Target, a SnoaL-like domain-containing protein: MDDLTLPAAIAAFITATNAADSDQFVAQFTPDAVLDDWGTTYNGPTEIAKWNQTDNIGKQSHFELEDFTQDNAMTWTVQLNVTGNGFNGTSPFRMTIKDDLLVRVEILPD

Starting nanobody (VHH), numbered sequentially along the chain: QVQLQESGGGLVQAGGSLRLSCAASGITISSANMAWYRQTPGKQRERIAIILRDGSTRYVDSVKGRFTISRDDAKNTMYLQMNSLIPEDTAVYYCNLKDLLSDEASQFWGRGTQVTVSS

The predicted pose of the binder on its target:
């Protein structure tokens, strides 16, 4: 069993949200990245920035990291407890990393 | 460098008790979540007890009431008190530490300690 360190882009996804730093948040995504929020997709940084404004930082979301696993070479599942003025609760976020950036973030139901 | 060292494993008769220790070095456990896992040959490692950084604990049903996880922040050591042991508890027991508050969130594993419960 190998020790693991959370990829920097995933850590920054969390810390940028908690710091309400929308520029840092969007910077973690590739130009062709997809964010999938319970089946609703946001394609590319412009749409992801809009989601961030309506559903994430704009709702004053705060993430507490509760667990993480590496599913394969590129894919990580991160258990986040979310609080704020929008969604509150714990959800798995499945994240795909390429070249130290996020190419896909899937917010999954419990 | 972070190291986790388990101790306290061994051979014990059914109905007996063991106390496992996990001493951590290179990291302070008070800000971490820590857990005990166990593994039998051919099966996936399973988490059986967890203690969160706020001190709250959770157990799987098969050990609840018999096992107690605890930690001593001053000794930088986590424990697993194992009572009323049964042969099903035979496994390698692993210490796990999840440092989830640092800028480089990480998890670490011990090498494991064998527990064997004879009938």
């Amino acid at each position: 069993m190998d020790d693991l360190t959370l990829p920097a882009a995933i850590a920054a996804f969390i810390t940028a949200t908690n710091a309400a730093d929308s520029d840092q948040f969007v910077a973690q995504f590739t130009p062709d990245a997809v964010l999938d929020d319970w089946g609703t997709t946001y394609n590319g940084p412009t749409e992801i920035a809009k989601w961030n404004q309506t559903d994430n930082i704009g709702k004053q979301s705060h993430f507490e990291l509760e667990d993480f696993t590496q599913d394969n070479a590129m894919t990580w599942t991160v258990q986040l407890n979310v609080t704020g003025n929008g969604f509150n609760g714990t959800s798995p976020f499945r994240m795909t990393i390429k070249d130290d950036l996020l190419v896909r973030v899937e917010i999954l139901p419990d | 460098q972070v190291q986790l060292q388990e101790s306290g494993g061994g051979l014990v008769q059914a109905g007996g008790s063991l106390r496992l220790s996990c001493a951590a070095s290179g990291i302070t456990i008070s800000s971490a979540n820590m857990a005990w896992y166990r593994q039998t040959p051919g099966k996936q490692r399973e988490r059986i007890a967890i203690i969160l950084r706020d001190g709250s604990t959770r157990y799987v049903d098969s050990v609840k009431g018999r096992f107690t996880i605890s930690r001593d922040d001053a000794k930088n050591t986590m424990y697993l008190q194992m009572n009323s042991l049964i042969p099903e508890d035979t496994a390698v027991y692993y210490c796990n530490l999840k440092d989830l508050l640092s800028d480089e969130a990480s998890q670490f594993w011990g090498r494991g300690t064998q527990v064997t419960v004879s009938s």

All structures and changes in binding described here were predicted by a model, and none was measured.

L100A, in CDR3, ranked worse than the starting design, which remained the reference. The binder's Leu100 had rested against Leu65, Glu66 and Phe68 on a target strand, and with alanine the complex could not be modelled with confidence. A methyl group was probably too small to cover this patch.

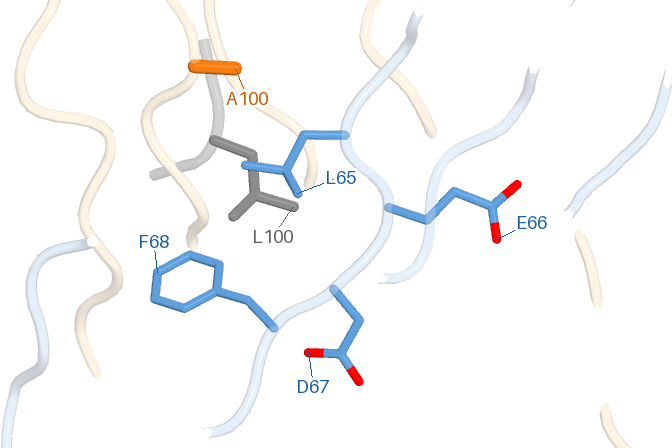
L100A, with the old side chain in gray, the new one in orange, and target residues Leu65 to Phe68 in blue. Here and below, any dashes link polar atoms that lie close in one sampled model; only those that persist from model to model count as bonds in the text.

N33K/E104D/F108Y left computed binding about the same and was not kept. In CDR1, Lys33 turned a marginal contact with target Glu66 into a hydrogen bond to its backbone. The conservative CDR3 edits preserved what was there: Asp104 still grazed target Thr5, and Tyr108 lay against target Asp3 as phenylalanine had.

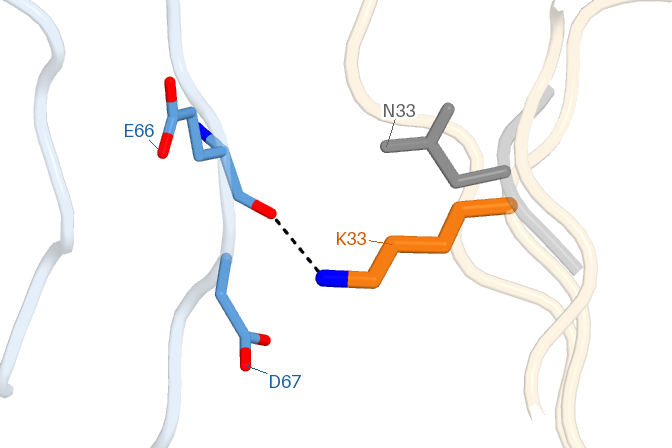
N33K beside target Glu66 and Asp67.

M34V/R58K was superior by the score and became the reference. Neither position 34 in CDR1 nor position 58 in CDR2 held a steady contact with the target, before or after. The contacts did not explain the gain, and neither edit was tested alone.

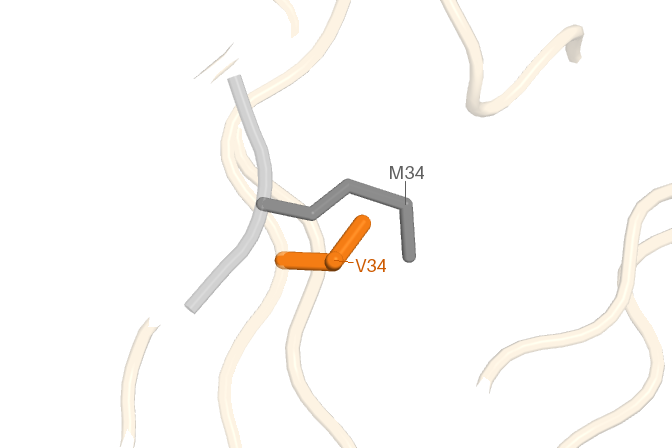
M34V, with no target residue near enough to be drawn.

With the CDR3 edits L101D/S102I/S106G, computed binding went up, and this variant became the reference. Ser102 had made no lasting contact, whereas Ile102 packed against Ala11, Ile14 and Thr15 on a target helix. Position 101 still had no steady partner, and Gly106 lightly touched target Leu4, Thr5 and Phe68, as serine had, plus Leu6. Covering the largely nonpolar helix patch with a branched hydrocarbon was a plausible source of the gain, though the three edits were not separated.

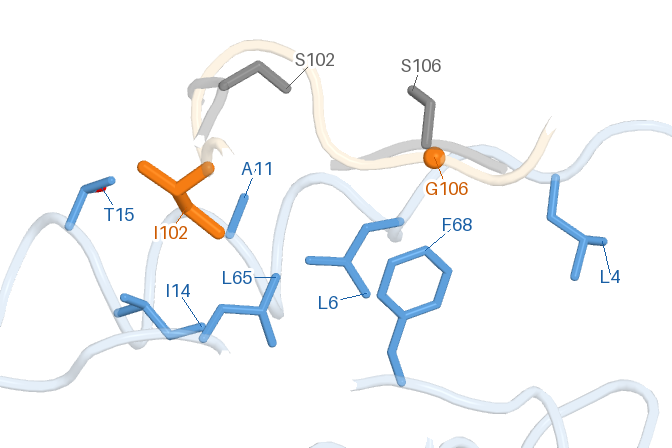
S102I/S106G with target Leu4, Leu6, Ala11, Ile14, Thr15 and Phe68.

G106R was expected to reduce affinity and was dropped. Arg106 leaned on target Thr5, where glycine had barely reached, and contacts shifted elsewhere. The binder's Asn33 and Leu52 engaged target Glu66, and its Arg47 formed a salt bridge with target Asp67. However, its Arg53 and Lys98 lost their hydrogen bonds to the backbone of target Leu65 and Phe68, respectively, and Lys98 stopped packing on Phe68. The long side chain may have nudged the binder into a poorer fit along the strand.

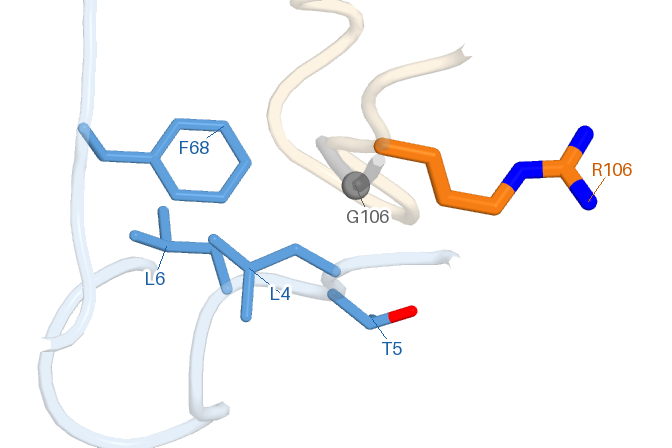
G106R near target Leu4, Thr5, Leu6 and Phe68.

G106N/Q107R ranked far worse than the reference. In CDR3, Gln107 had shared a main-chain hydrogen bond with target Leu4 and nestled against both Leu4 and Phe68, while Gly106 skimmed the same area. The variant gave no reliable placement. Added bulk and charge beside these nonpolar residues may have been responsible, but neither edit could be singled out.

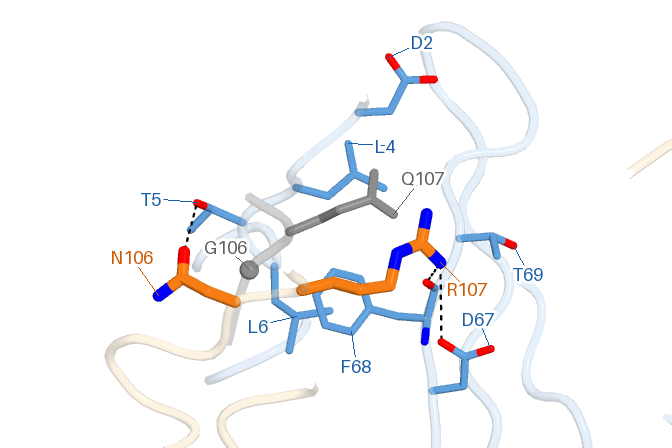
G106N/Q107R with target Leu4 to Leu6 and Asp67 to Thr69.

I102R was expected to make a much weaker binder. Ile102 had covered Ala11, Ile14 and Thr15 on the target helix, and with arginine the model could not settle on a complex. This single edit suggested that the helix patch suited a compact hydrophobic side chain much better than a long, charged one.

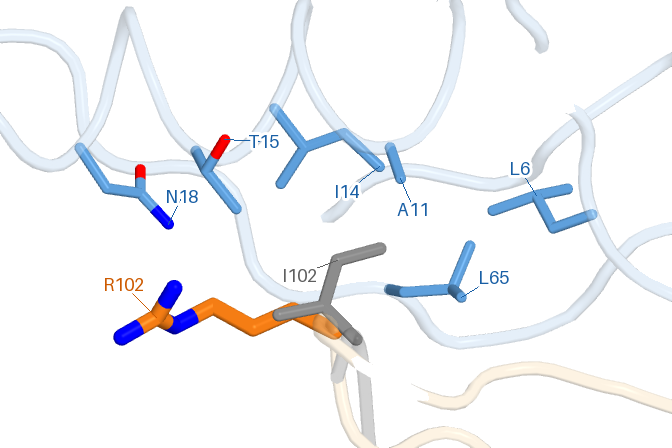
I102R beside target Ala11, Ile14, Thr15 and Asn18.

R53F/I102V/A105L was far inferior by the score. In the reference, Arg53 of CDR2 made a salt bridge with target Glu64 and a hydrogen bond to the Leu65 backbone. Ile102 met the target helix, and Ala105 of CDR3 packed on target Leu6 and paired with its main chain. The variant's binding mode was uncertain, so the lost charge, the shorter valine and the bulkier leucine all remained possible causes.

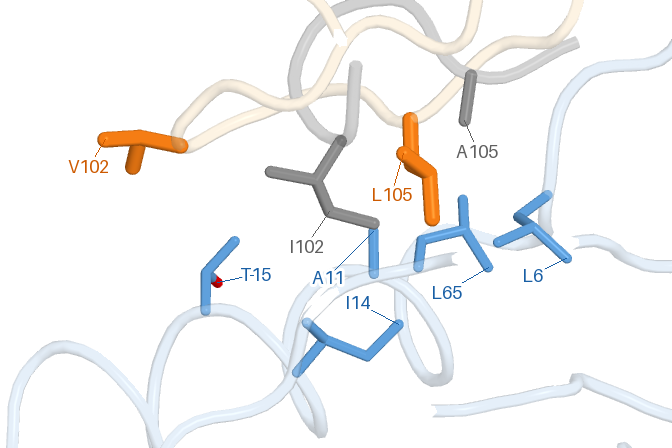
I102V/A105L with target Leu6, Ala11, Ile14, Thr15 and Leu65.

D99N was expected to enhance affinity and was carried into the reference. Aspartate and asparagine at this CDR3 position both only brushed target Phe68, so the contacts offered no explanation. Removing a negative charge may have eased the approach to the acidic target strand, which carried Glu64, Glu66 and Asp67.

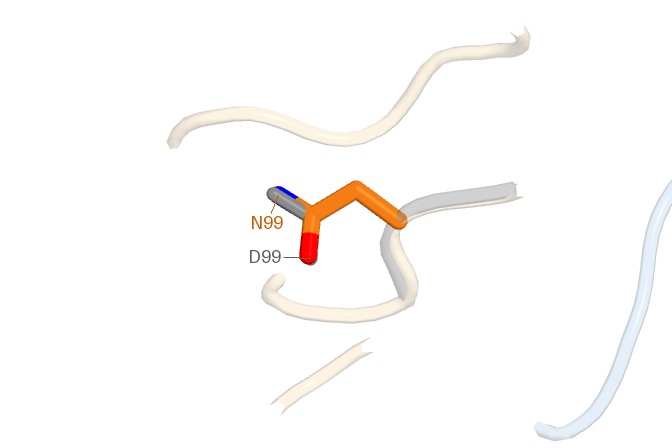
D99N, with no target residue within drawing range.

Computed binding fell sharply with I102W/G106I/F108K. Trp102 still reached target Ile14 and Thr15 but no longer Ala11, Ile106 pressed on target Thr5, and Lys108 added a salt bridge with target Asp3. The binder's Ala105 replaced its Gln107 in packing on target Phe68, and its Arg53 lost the hydrogen bond to target Leu65. The larger residues at 102 and 106 may have disturbed the fit more than a new ion pair could repay.

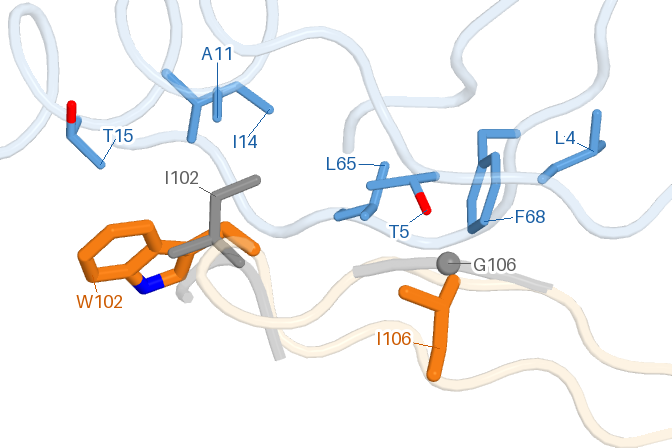
I102W/G106I among target Leu4, Thr5, Ala11, Ile14, Thr15 and Phe68.

K98D/F108I ranked far worse. In CDR3, Lys98 had formed a salt bridge with target Asp67, and had both packed on target Phe68 and hydrogen-bonded to its backbone. The variant docked differently, with Asp98 near the like-charged target Asp55 and Ile108 lacking the contact that phenylalanine had made with target Asp3. Charge reversal opposite an acidic strand was a likely cause, although it was not isolated.

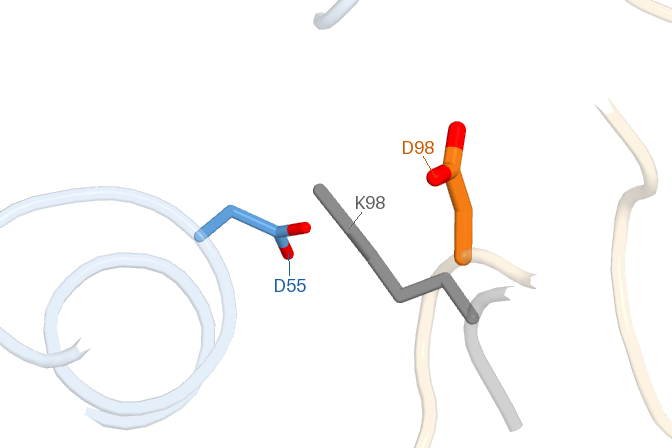
K98D near target Asp55, with the old binder laid onto the new pose.

K98Q/D101L/G106S was expected to reduce affinity greatly. Gln98 hydrogen-bonded to target Asp67 but gave up the salt bridge and both contacts with target Phe68. Leu101 found no steady partner, and Ser106 touched the target only lightly. The binder's Ala105 and Gln107 gained contacts with Phe68 without rescuing the variant. The result fitted a need for positive charge at 98, though the other edits may have contributed.

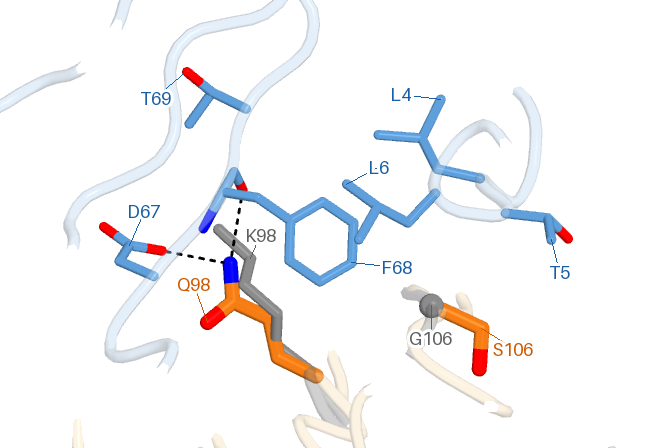
K98Q/G106S beside target Leu4, Thr5, Asp67 and Phe68.

L100Y/Q107H was inferior to the reference by the score. Tyr100 retained leucine's partners and added packing and a hydrogen bond to target Asp67, while His107 reproduced glutamine's contacts with target Leu4 and Phe68. Yet the binder's Arg53 and Lys98 lost their salt bridges to target Glu64 and Asp67, and Lys98 lost its hydrogen bond to Phe68. The new contacts apparently came at the cost of more useful ones.

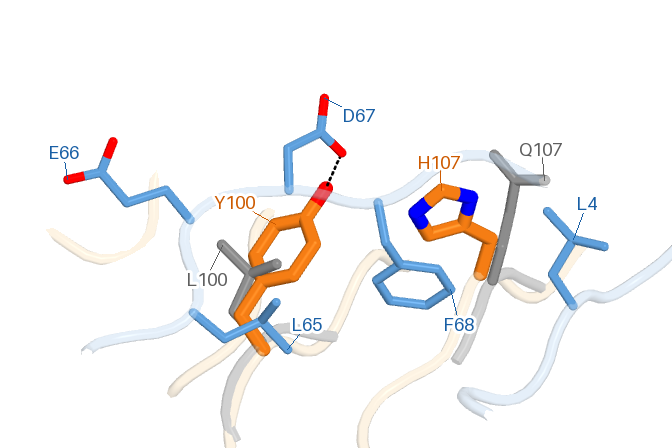
L100Y/Q107H with target Leu4 and Leu65 to Phe68.

With L100M, computed binding went down. Met100 lay against target Asp67 and Phe68, leaving Leu65 and Glu66, and the binder's Gln107 stopped packing on Phe68. Taken with the alanine variant, this suggested that the site favored leucine's size and branched shape as well as its hydrophobicity.

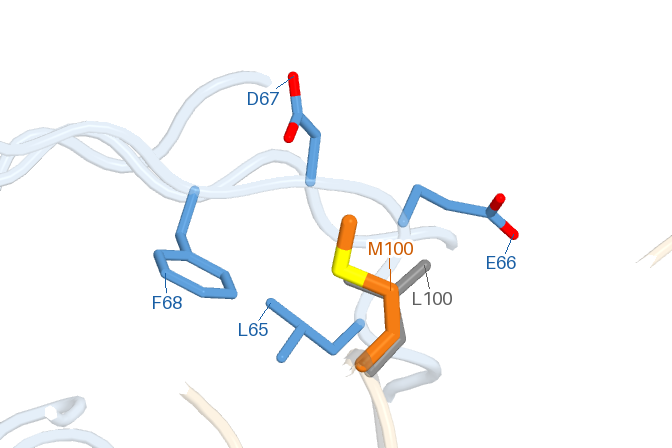
L100M alongside target Leu65, Glu66, Asp67 and Phe68.

Q107W was expected to be a much weaker binder than the reference. Trp107 kept the main-chain hydrogen bond with target Leu4 and the packing on Leu4 and Phe68, so the contacts did not account for the drop. The large, rigid indole may have fitted poorly in a space that suited a slender glutamine.

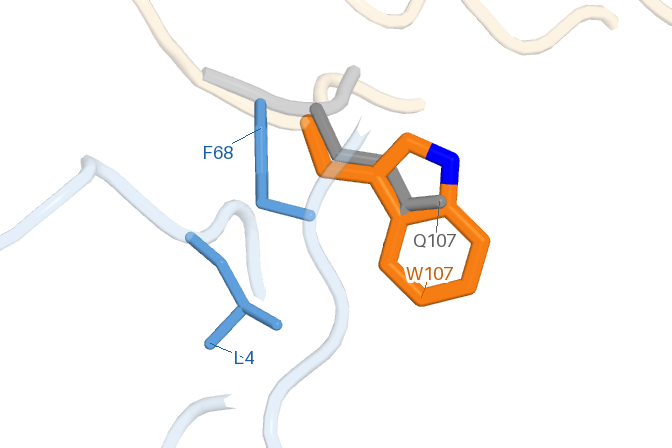
Q107W next to target Leu4 and Phe68.

R53L/L100F/I102K ranked far below the reference. No trustworthy complex emerged. The edits removed the arginine that had paired with target Glu64, put an aromatic ring where leucine had fitted the target strand, and placed a charge where isoleucine had covered the target helix. Any of these could have hurt, and the last resembled I102R.

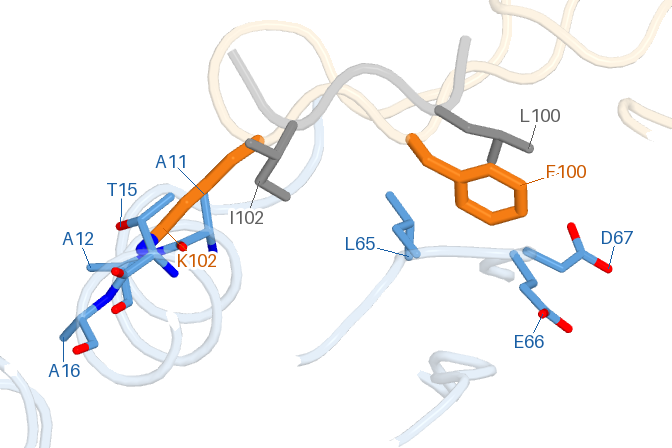
L100F/I102K laid onto the earlier design's pose, near target Ala11, Thr15 and Leu65 to Asp67.

K98R/F108Y lowered computed binding. Arg98 kept lysine's interactions with target Asp67 and Phe68, Tyr108 stayed against target Asp3, and framework Trp109 gained a hydrogen bond to the backbone of target Asp2. These contacts left the decline unexplained. F108Y had appeared earlier in a neutral variant, which hinted at arginine as the cause without establishing it.

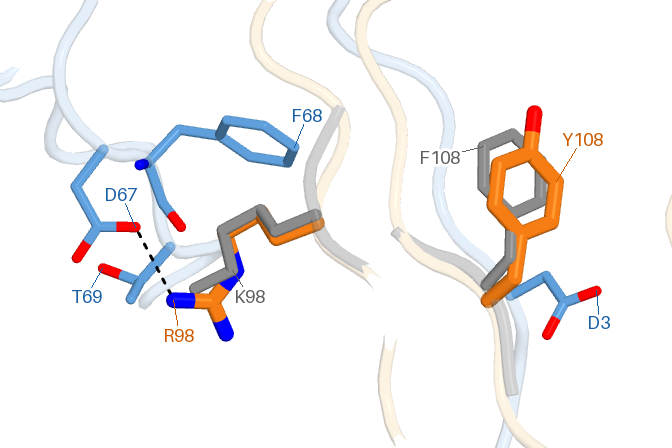
K98R/F108Y with target Asp3, Asp67, Phe68 and Thr69.

A105Y was far inferior by the score. Tyr105 kept alanine's packing and main-chain hydrogen bond with target Leu6 and extended to target Ala11, Ile14 and Leu65. At the same time, the binder's Ile102 lost its packing on Ala11 and Ile14, and its Gln107 no longer packed on target Leu4. The ring seemed to compete with Ile102 for the same helix surface, displacing a neighbor that had fitted better.

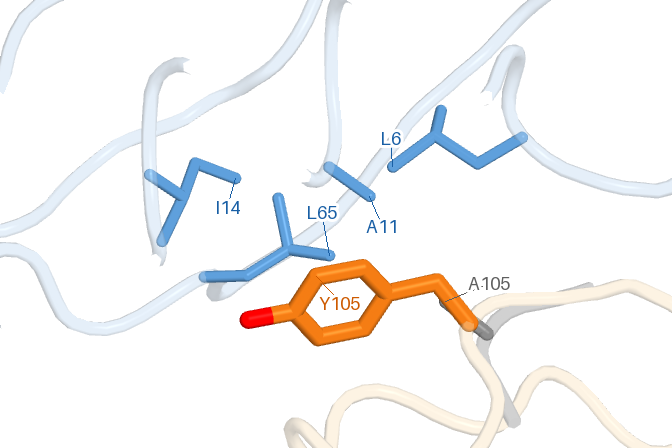
A105Y among target Leu6, Ala11, Ile14 and Leu65.

The best design carried M34V/R58K/D99N/L101D/S102I/S106G. It ranked far better than the starting nanobody, and its interface was predicted with confidence.

Final sequence: QVQLQESGGGLVQAGGSLRLSCAASGITISSANVAWYRQTPGKQRERIAIILRDGSTKYVDSVKGRFTISRDDAKNTMYLQMNSLIPEDTAVYYCNLKNLDIDEAGQFWGRGTQVTVSS

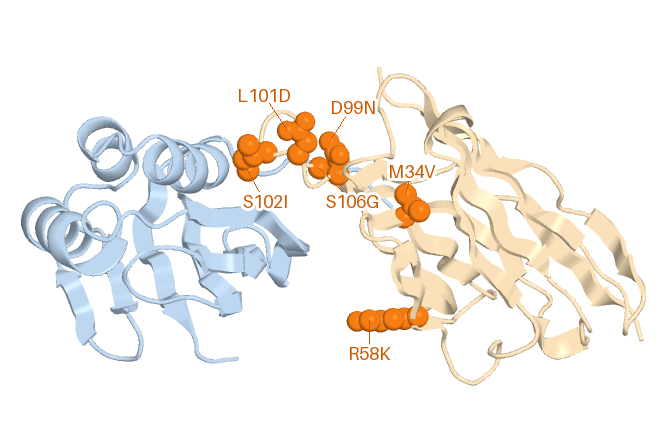
The whole final complex, with the target in pale blue, the binder in pale orange and the side chains that differ from the start as orange spheres.

The predictions favored a binder that met three parts of this target, mainly through CDR3. Along the acidic strand, they favored positive charges, Arg53 and Lys98, opposite target Glu64 and Asp67, with a branched Leu100 against target Leu65, Glu66 and Phe68. On the helix, they favored a compact, hydrophobic Ile102 over target Ala11, Ile14 and Thr15. Along the N-terminal loop, a small Ala105 and a slender Gln107 paired with the main chain of target Leu6 and Leu4, with Gly106 between them. The binder's Phe108 and Trp109 met target Asp3, and its framework residues Arg45, Tyr94 and Trp109 packed on target Met1. Neutral asparagine was preferred to aspartate at binder position 99.

The predictions disfavored alanine or methionine at 100, arginine at 102, and bulky side chains at 105 to 107. Variants that replaced Arg53 or Lys98 also ranked worse, though always alongside other edits. Extra contacts were generally a poor trade when they displaced the existing salt bridges, backbone hydrogen bonds or helix packing.